Biochemist: This site on a bacterial DUF2442 domain-containing protein poses a mixed chemical problem. A binder has to cover hydrophobic side chains on the strands while accommodating an acidic loop and several arginines. Ours is a nanobody, and numbering runs sequentially along each chain.

The target: MLASERLLEIKDKYGRKLHRIVPLELDEETLRLVLYLKDGTNLRITEQWLGETLERYSYYWLTSANELKVGWDNAPHHTQVVSFPHHKHIGKQSDVRPSQETSLEQVMLIVLADA

The starting nanobody: EVQLVESGGGVVQPGGSLRLSCAASGFMSSIKTLYWYRQAAGIERELIASILRSGTALYVDSVKGRFTISRDNSENTMYLQMNSLRAEDTGLYYCAKFYSSSSWGPGESIDDLAVWGQGTLVTVSS

Backbone model:
Amino acid sequence: MLASERLLEIKDKYGRKLHRIVPLELDEETLRLVLYLKDGTNLRITEQWLGETLERYSYYWLTSANELKVGWDNAPHHTQVVSFPHHKHIGKQSDVRPSQETSLEQVMLIVLADA
Amino acid sequence: EVQLVESGGGVVQPGGSLRLSCAASGFMSSIKTLYWYRQAAGIERELIASILRSGTALYVDSVKGRFTISRDNSENTMYLQMNSLRAEDTGLYYCAKFYSSSSWGPGESIDDLAVWGQGTLVTVSS
């Protein structure tokens, strides 16, 4: 998927539920966005696509002061977690846990709950 | 180690035009994607356009149809043609390239993930 197509898909799926979408990096394969949620939190999105495969992602959910709530990513640094390479950080980057959420769509179900 | 230098900013009336330049040190053809950003006073930098090595251009909605990004790899220069300028276009304009291996953790600013020029000021006065 081209990153420009992914941006349009995200705007179409979630735009009405968000305060604002701010693109920061956009090329053929790479997408970086900030989603500003109506509750004042934000979600930092980085995605790197290889054809139709999402190769790398990070979804960092932050307070209005940019403090970590939950960060989801698939960086292959945590071989000890059962969901490797997928994992999440709760409250601090040093906290590493298995993650059942491995897509933006699954993450958005969590971050938009109570919106 | 690439250095980027913007030029061409100035004062213009609403509806006017300006052309910005971004000169790169080294071979621009080795840079996959180049970006234009702007920063109004008191807010964070915002992406306005990107251009791929192929010449494919991408724009945010607020500038589509008014701005044209282009690159001349033989001159090591990227351009931003700005037409139909509005007061909301006032700000510092930066060109940038991103580091290929950057991550974006909670303690990192987007500014740390890219090489930036010093900026060129565009003022649209009514």

Structural biologist: Every structure and binding change here is a computational prediction, not an observation. At the start, CDR1 and CDR2 meet the target from E25 to E29, framework residues meet its P23 and L24, and CDR3 reaches across to its R32, R44, Y60 and L68. Each variant is compared with the baseline, the best design so far.

Biochemist: Suppose I say that R to G at position 53, in CDR2, would impair recognition of the target. True?

Structural biologist: Not true; predicted recognition stays steady. Neither residue makes a lasting target contact, which may explain why losing the charge matters so little. The baseline stays.

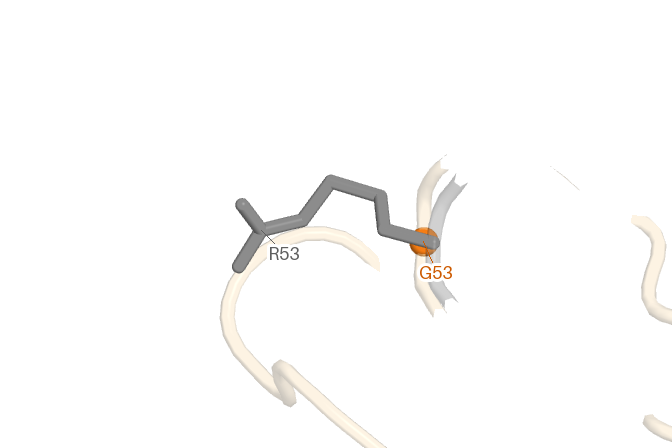
R to G at position 53, with the old residue gray and the new orange; target residues, blue in other close-ups, are too distant to be drawn. Dashes in these pictures mark polar contacts in a single prediction; only those that persist from model to model count as bonds in the text.

Biochemist: Is binding preserved with T to N at position 56 and L to F at position 58 in CDR2, plus E to T at position 108 in CDR3?

Structural biologist: Yes, essentially preserved in the prediction. Binder F58 reaches target L7 as well as L26, the new N56 grazes target E28, and position 108 keeps its backbone hydrogen bond to target R44. None of these changes is carried forward.

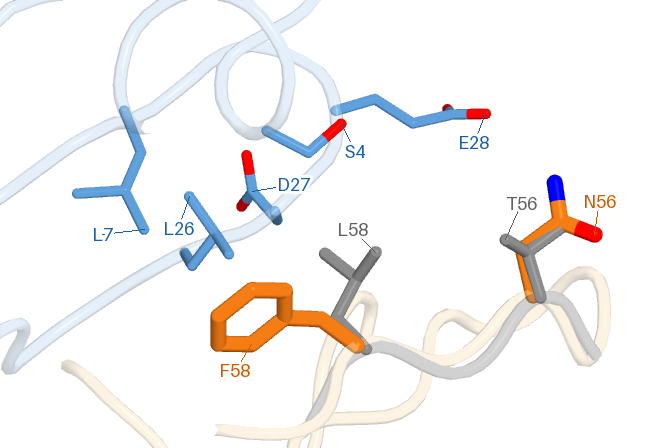
L to F at position 58 and T to N at position 56, with target L7, L26 and E28.

Biochemist: Take K to Q at position 32 and T to Y at position 33 in CDR1, with L to F at position 113 in CDR3. Should I expect binding to stay intact, or change?

Structural biologist: Expect a large change for the worse, so the baseline stands. Binder K32 forms salt bridges with target D27 and E29, binder T33 hydrogen-bonds to that D27, and binder L113 rests against target R32. The variant cannot be placed reliably, and no single change can be blamed.

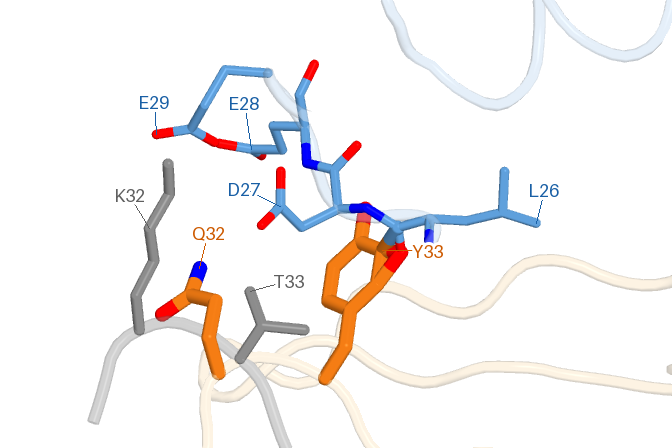
T to Y at position 33 and K to Q at position 32, with target D27, E28 and E29.

Biochemist: How's binding affected by Y to F at position 35, in CDR1?

Structural biologist: Very negatively, the model predicts, so tyrosine stays. It lies against target E25 and L26 and hydrogen-bonds to the L26 backbone. Phenylalanine lacks the hydroxyl, but with no dependable bound structure, I can't confirm that as the cause.

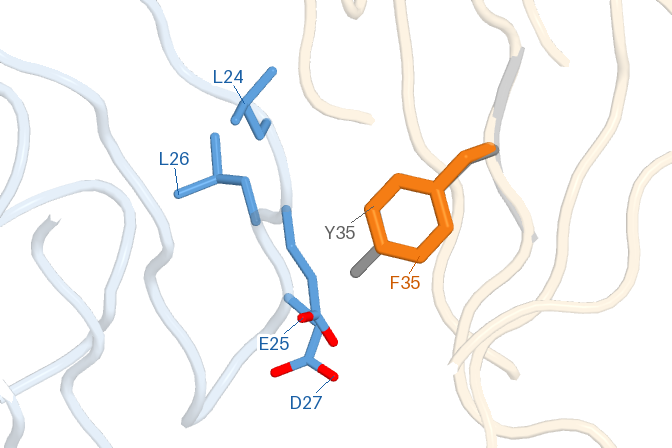
Y to F at position 35, overlaid on the earlier design's pose, with target L24 through D27.

Biochemist: Does L to F at position 58, joined in CDR3 by F to R at position 98 and S to P at position 102, weaken the interaction?

Structural biologist: No, the predicted interaction tightens, and this becomes the baseline. The larger F58 spans target L7 and L26. R98 lies against target E25 as phenylalanine did, now with a complementary charge. P102 trades a backbone hydrogen bond to target R32 for contact with target R56. The backbones of binder S101 and S103 bond to R32 instead, while binder L113 leaves it. Proline may help shape the loop, but the credit belongs to the three changes together.

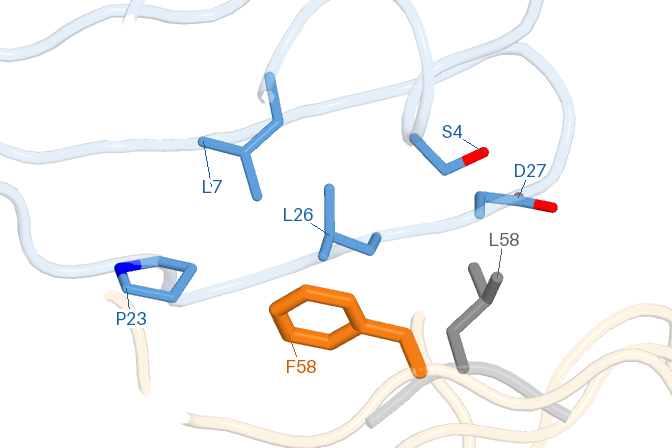
L to F at position 58, with target L7, P23 and L26.

Biochemist: My claim is that the variant with T to N at position 33 binds about as well as this baseline. True or false?

Structural biologist: False; it is predicted to bind worse and is dropped. Asparagine keeps threonine's contact with target D27, and both it and binder Y35 gain hydrogen bonds there. However, binder L52 loses D27, and binder S103 loses its bond to target R32. The gains apparently don't cover the losses.

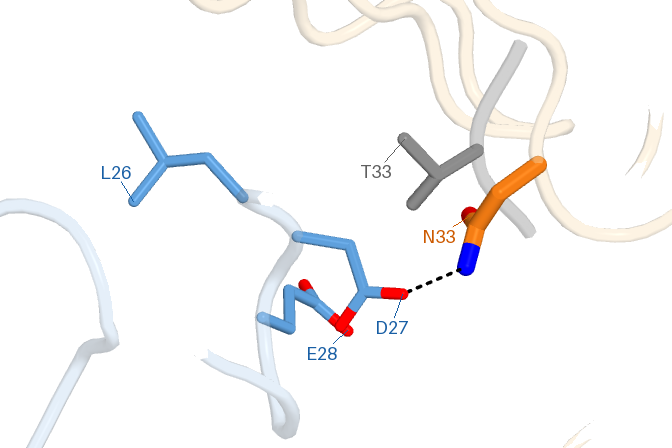
T to N at position 33, with target L26, D27 and E28.

Biochemist: A to F at position 114, in CDR3, would impair recognition. True?

Structural biologist: True, predicted recognition suffers, so alanine stays. It has no stable contact, whereas phenylalanine reaches target E25. Binder R98 gains a salt bridge to E25 but also nears the positive target R32. Binder S101 and G105 lose backbone bonds to target R32 and R44, and binder P102 leaves target R56. The added bulk may disturb the loop.

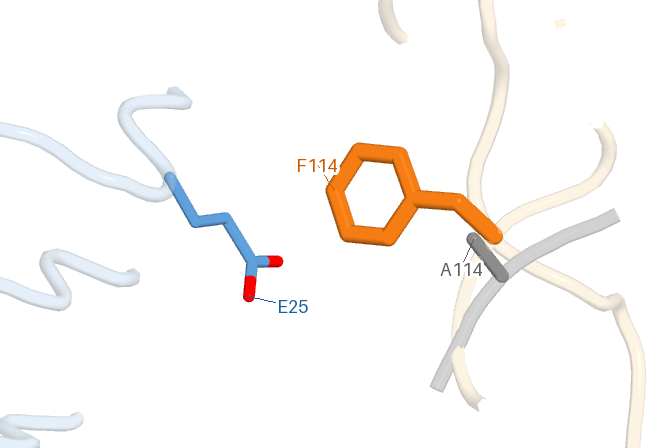
A to F at position 114, with target E25.

Biochemist: Is binding preserved with T to V at position 33, plus S to D at position 50 and L to I at position 52 in CDR2?

Structural biologist: No, computed binding falls sharply, and no convincing complex emerges. In the baseline, which stays, T33 touches target D27, L52 touches target D27 and E28, and S50 hydrogen-bonds to the target's L26 backbone. Aspartate could be unwelcome near that acidic loop, but its effect isn't isolated.

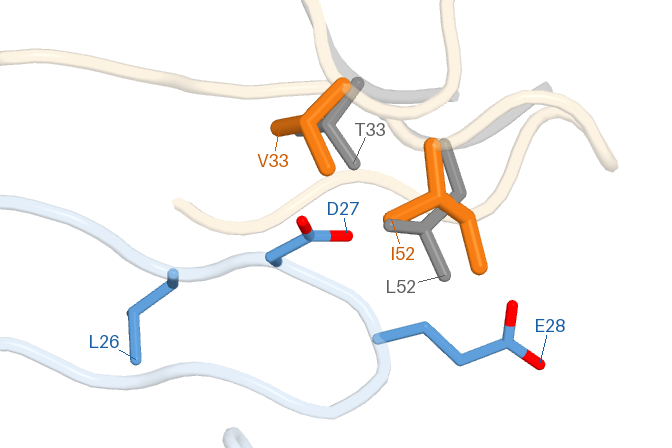
L to I at position 52 and T to V at position 33, overlaid on the earlier design's pose, with target L26, D27 and E28.

Biochemist: Should I expect E to T at position 108, alone, to leave binding intact or change it?

Structural biologist: Change it, for the worse, according to the model. Glutamate only brushes target R44 in this baseline, while threonine makes a backbone hydrogen bond to it. Binder P106 also gains target L62, but binder S103 loses its bond to target R32. These contacts don't clearly explain the decline. Glutamate stays.

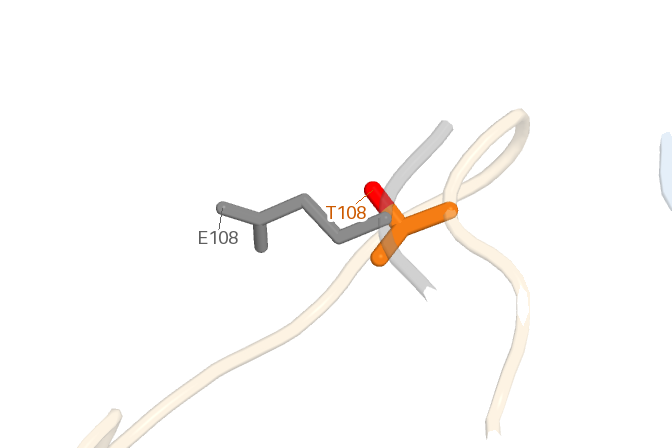
E to T at position 108, with no target residue near enough to draw.

Biochemist: How's binding affected by T to N at position 56 on its own?

Structural biologist: It isn't, really, in the prediction. Neither small polar side chain holds a contact with the target here, and the baseline is unchanged.

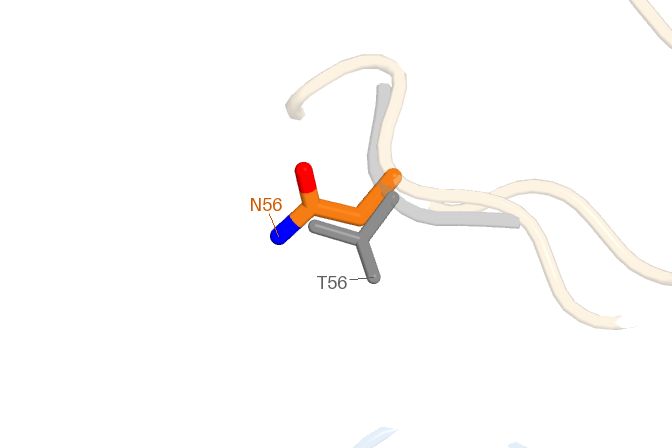
T to N at position 56, with no target residue near enough to draw.

Biochemist: Does T to I at position 33 weaken the interaction?

Structural biologist: Yes, the modelled interaction weakens greatly, leaving no trustworthy placement. Threonine, which stays, sits against target D27. Isoleucine would put a larger, nonpolar group beside that carboxylate. Since asparagine also does worse, I infer that shape matters along with polarity.

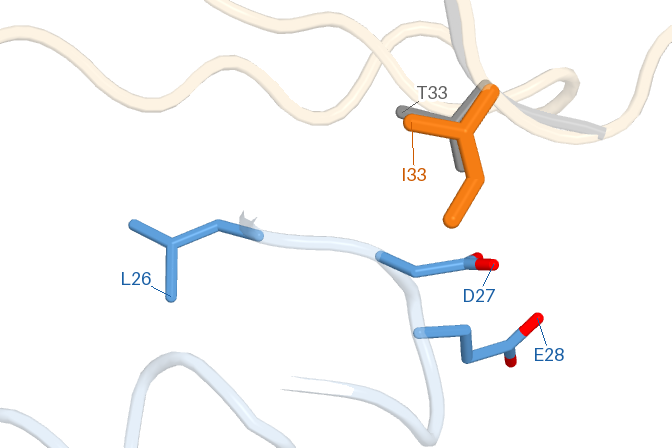
T to I at position 33, overlaid on the earlier design's pose, with target L26, D27 and E28.

Biochemist: I claim that the variant with Y to I at position 35 and the baseline bind about equally. True or false?

Structural biologist: True, about equally by prediction, so the baseline holds. Tyrosine covers target E25 and L26, while isoleucine only skims target L24. Binder K32, T33 and P102 lose target E29, D27 and R56, respectively. The framework may compensate, as its Y37 settles against target L24 and its E44 against target V22 and Y36. So a hydroxyl at position 35 isn't indispensable in this background.

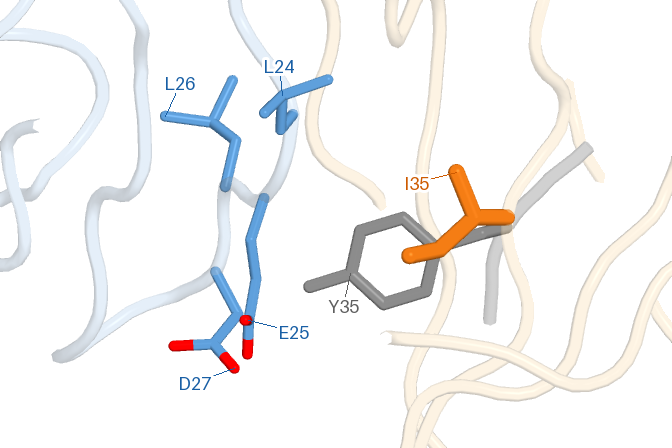
Y to I at position 35, with target L24 through D27.

Biochemist: Y to R at position 35, F to Y at position 58 and, in CDR3, S to M at position 103 would together impair recognition. True?

Structural biologist: True, predicted recognition is impaired, and none is kept. R35 forms salt bridges with target E25 and D27, but Y58 leaves the target's hydrophobic L7 and L26 for D27 and E28. M103 keeps only a faint contact with target R32 in place of a backbone bond. The framework gains contacts at target P23 and L24, while binder K32 loses target E29 and binder T33 and L52 lose target D27. New salt bridges don't guarantee a net gain.

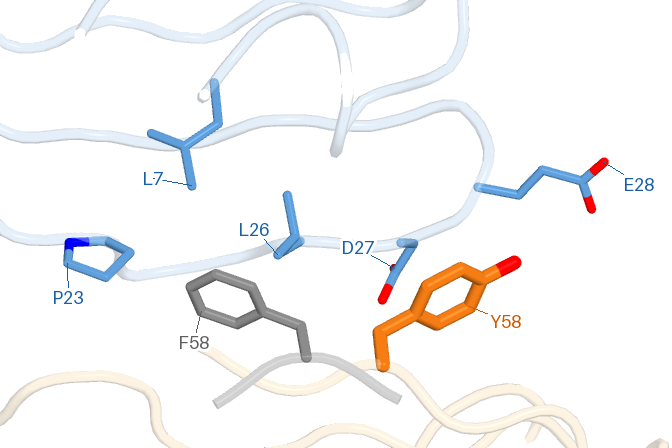
F to Y at position 58, with target L7, L26, D27 and E28.

Biochemist: Is binding preserved with Y to D at position 35?

Structural biologist: No, it's predicted to be greatly reduced, and the bound arrangement is uncertain. The ring against target E25 and L26 gives way to a short carboxylate, which target E25 and D27 plausibly repel. Tyrosine stays.

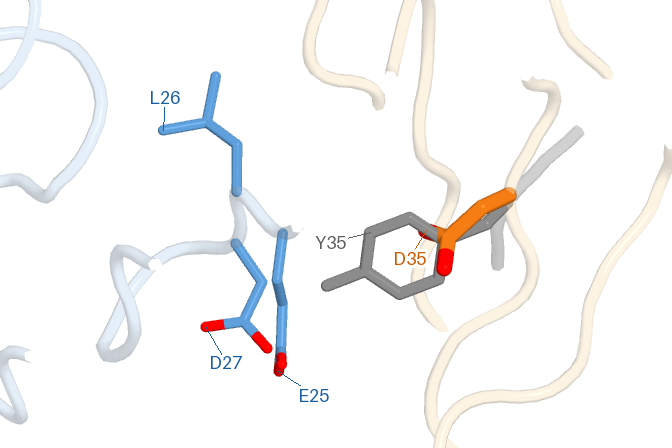
Y to D at position 35, with target E25, L26 and D27.

Biochemist: Should I expect P to N at position 106, in CDR3, to leave binding intact or change it?

Structural biologist: Expect it to get far worse. Proline nestles against target Y60 and L68, whereas asparagine hardly reaches target Y60 and Q93, and the binder shifts. Its S101, P102 and S103 lose their hold on target R32 and R56. Its W104 gains target Q48, and its R98 pairs with target E25 but approaches the like-charged R32. Proline's rigid, nonpolar ring probably seats the loop, and it stays.

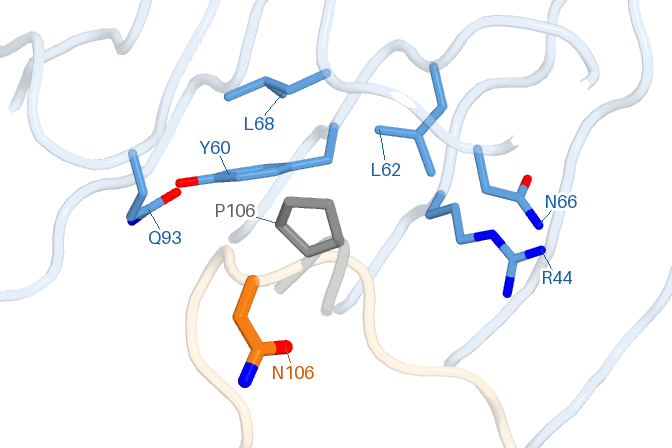
P to N at position 106, with target Y60, L68 and Q93.

Biochemist: How's binding affected by S to G at position 103?

Structural biologist: Hardly at all, as computed. The hydrogen bond to target R32 comes from the backbone, which glycine supplies too. The baseline keeps serine.

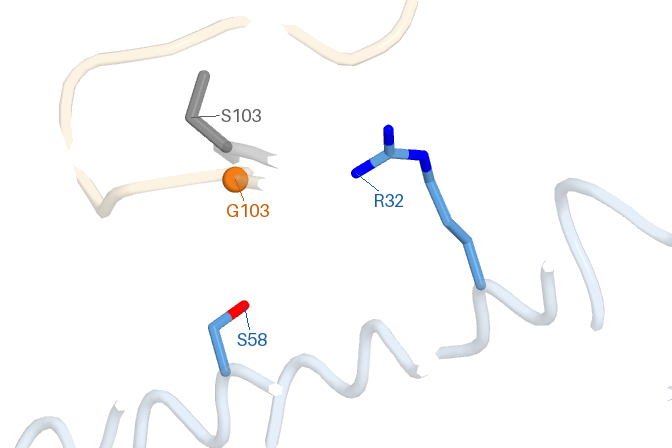
S to G at position 103, with target R32 and S58.

Biochemist: Does L to F at position 52 weaken the interaction?

Structural biologist: No, the predicted interaction tightens, and the change is kept. Phenylalanine retains leucine's contacts with target D27 and E28 and adds target L26. Its broader ring probably covers more of that hydrophobic residue, which binder F58 also touches.

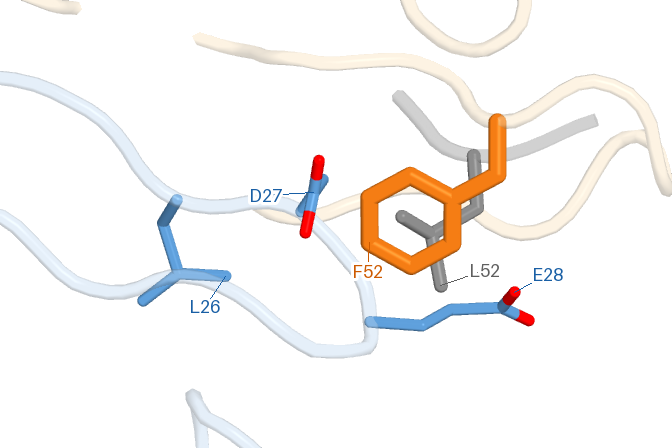
L to F at position 52, with target L26, D27 and E28.

Biochemist: Which design comes out best overall?

Structural biologist: That one, combining L to F at positions 52 and 58, F to R at position 98 and S to P at position 102. It is predicted to bind far better than the start, with moderate confidence in the interface.

Its sequence: EVQLVESGGGVVQPGGSLRLSCAASGFMSSIKTLYWYRQAAGIERELIASIFRSGTAFYVDSVKGRFTISRDNSENTMYLQMNSLRAEDTGLYYCAKRYSSPSWGPGESIDDLAVWGQGTLVTVSS

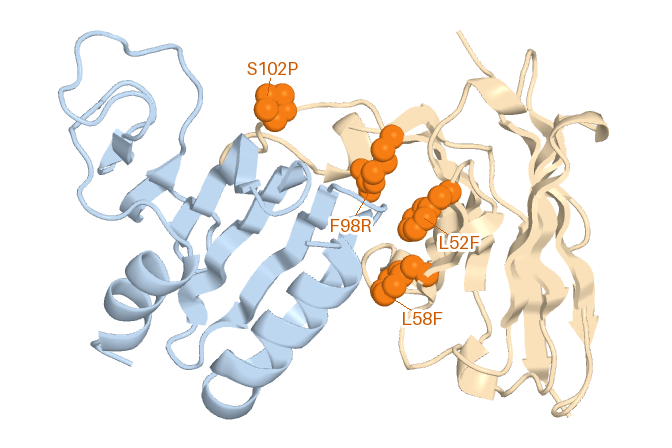
The final complex, with the target pale blue, the binder pale orange and side chains that differ from the start as orange spheres.

Biochemist: So what does this target want from a binder?

Structural biologist: The predictions favor phenylalanines at binder positions 52 and 58 around target L26, though only the gain at 52 is isolated. At the acidic loop they favor keeping the binder's positive K32 and small, polar T33. Binder Y35 covers the adjoining strand, and isoleucine is the only tested replacement it tolerates. Binder Y37 and S50 hydrogen-bond to that strand's backbone, and binder D61 pairs with target K11.

In CDR3, they favor P106 against target Y60 and L68, and backbone hydrogen bonds to target R32 and R44. Binder R98 and P102 are supported only as a set with F58, while W104 and I110 supply hydrophobic contacts at target L24 that no variant tests. The predictions argue against larger side chains at binder position 33, aspartate or phenylalanine at 35, asparagine at 106, threonine alone at 108 and phenylalanine at 114.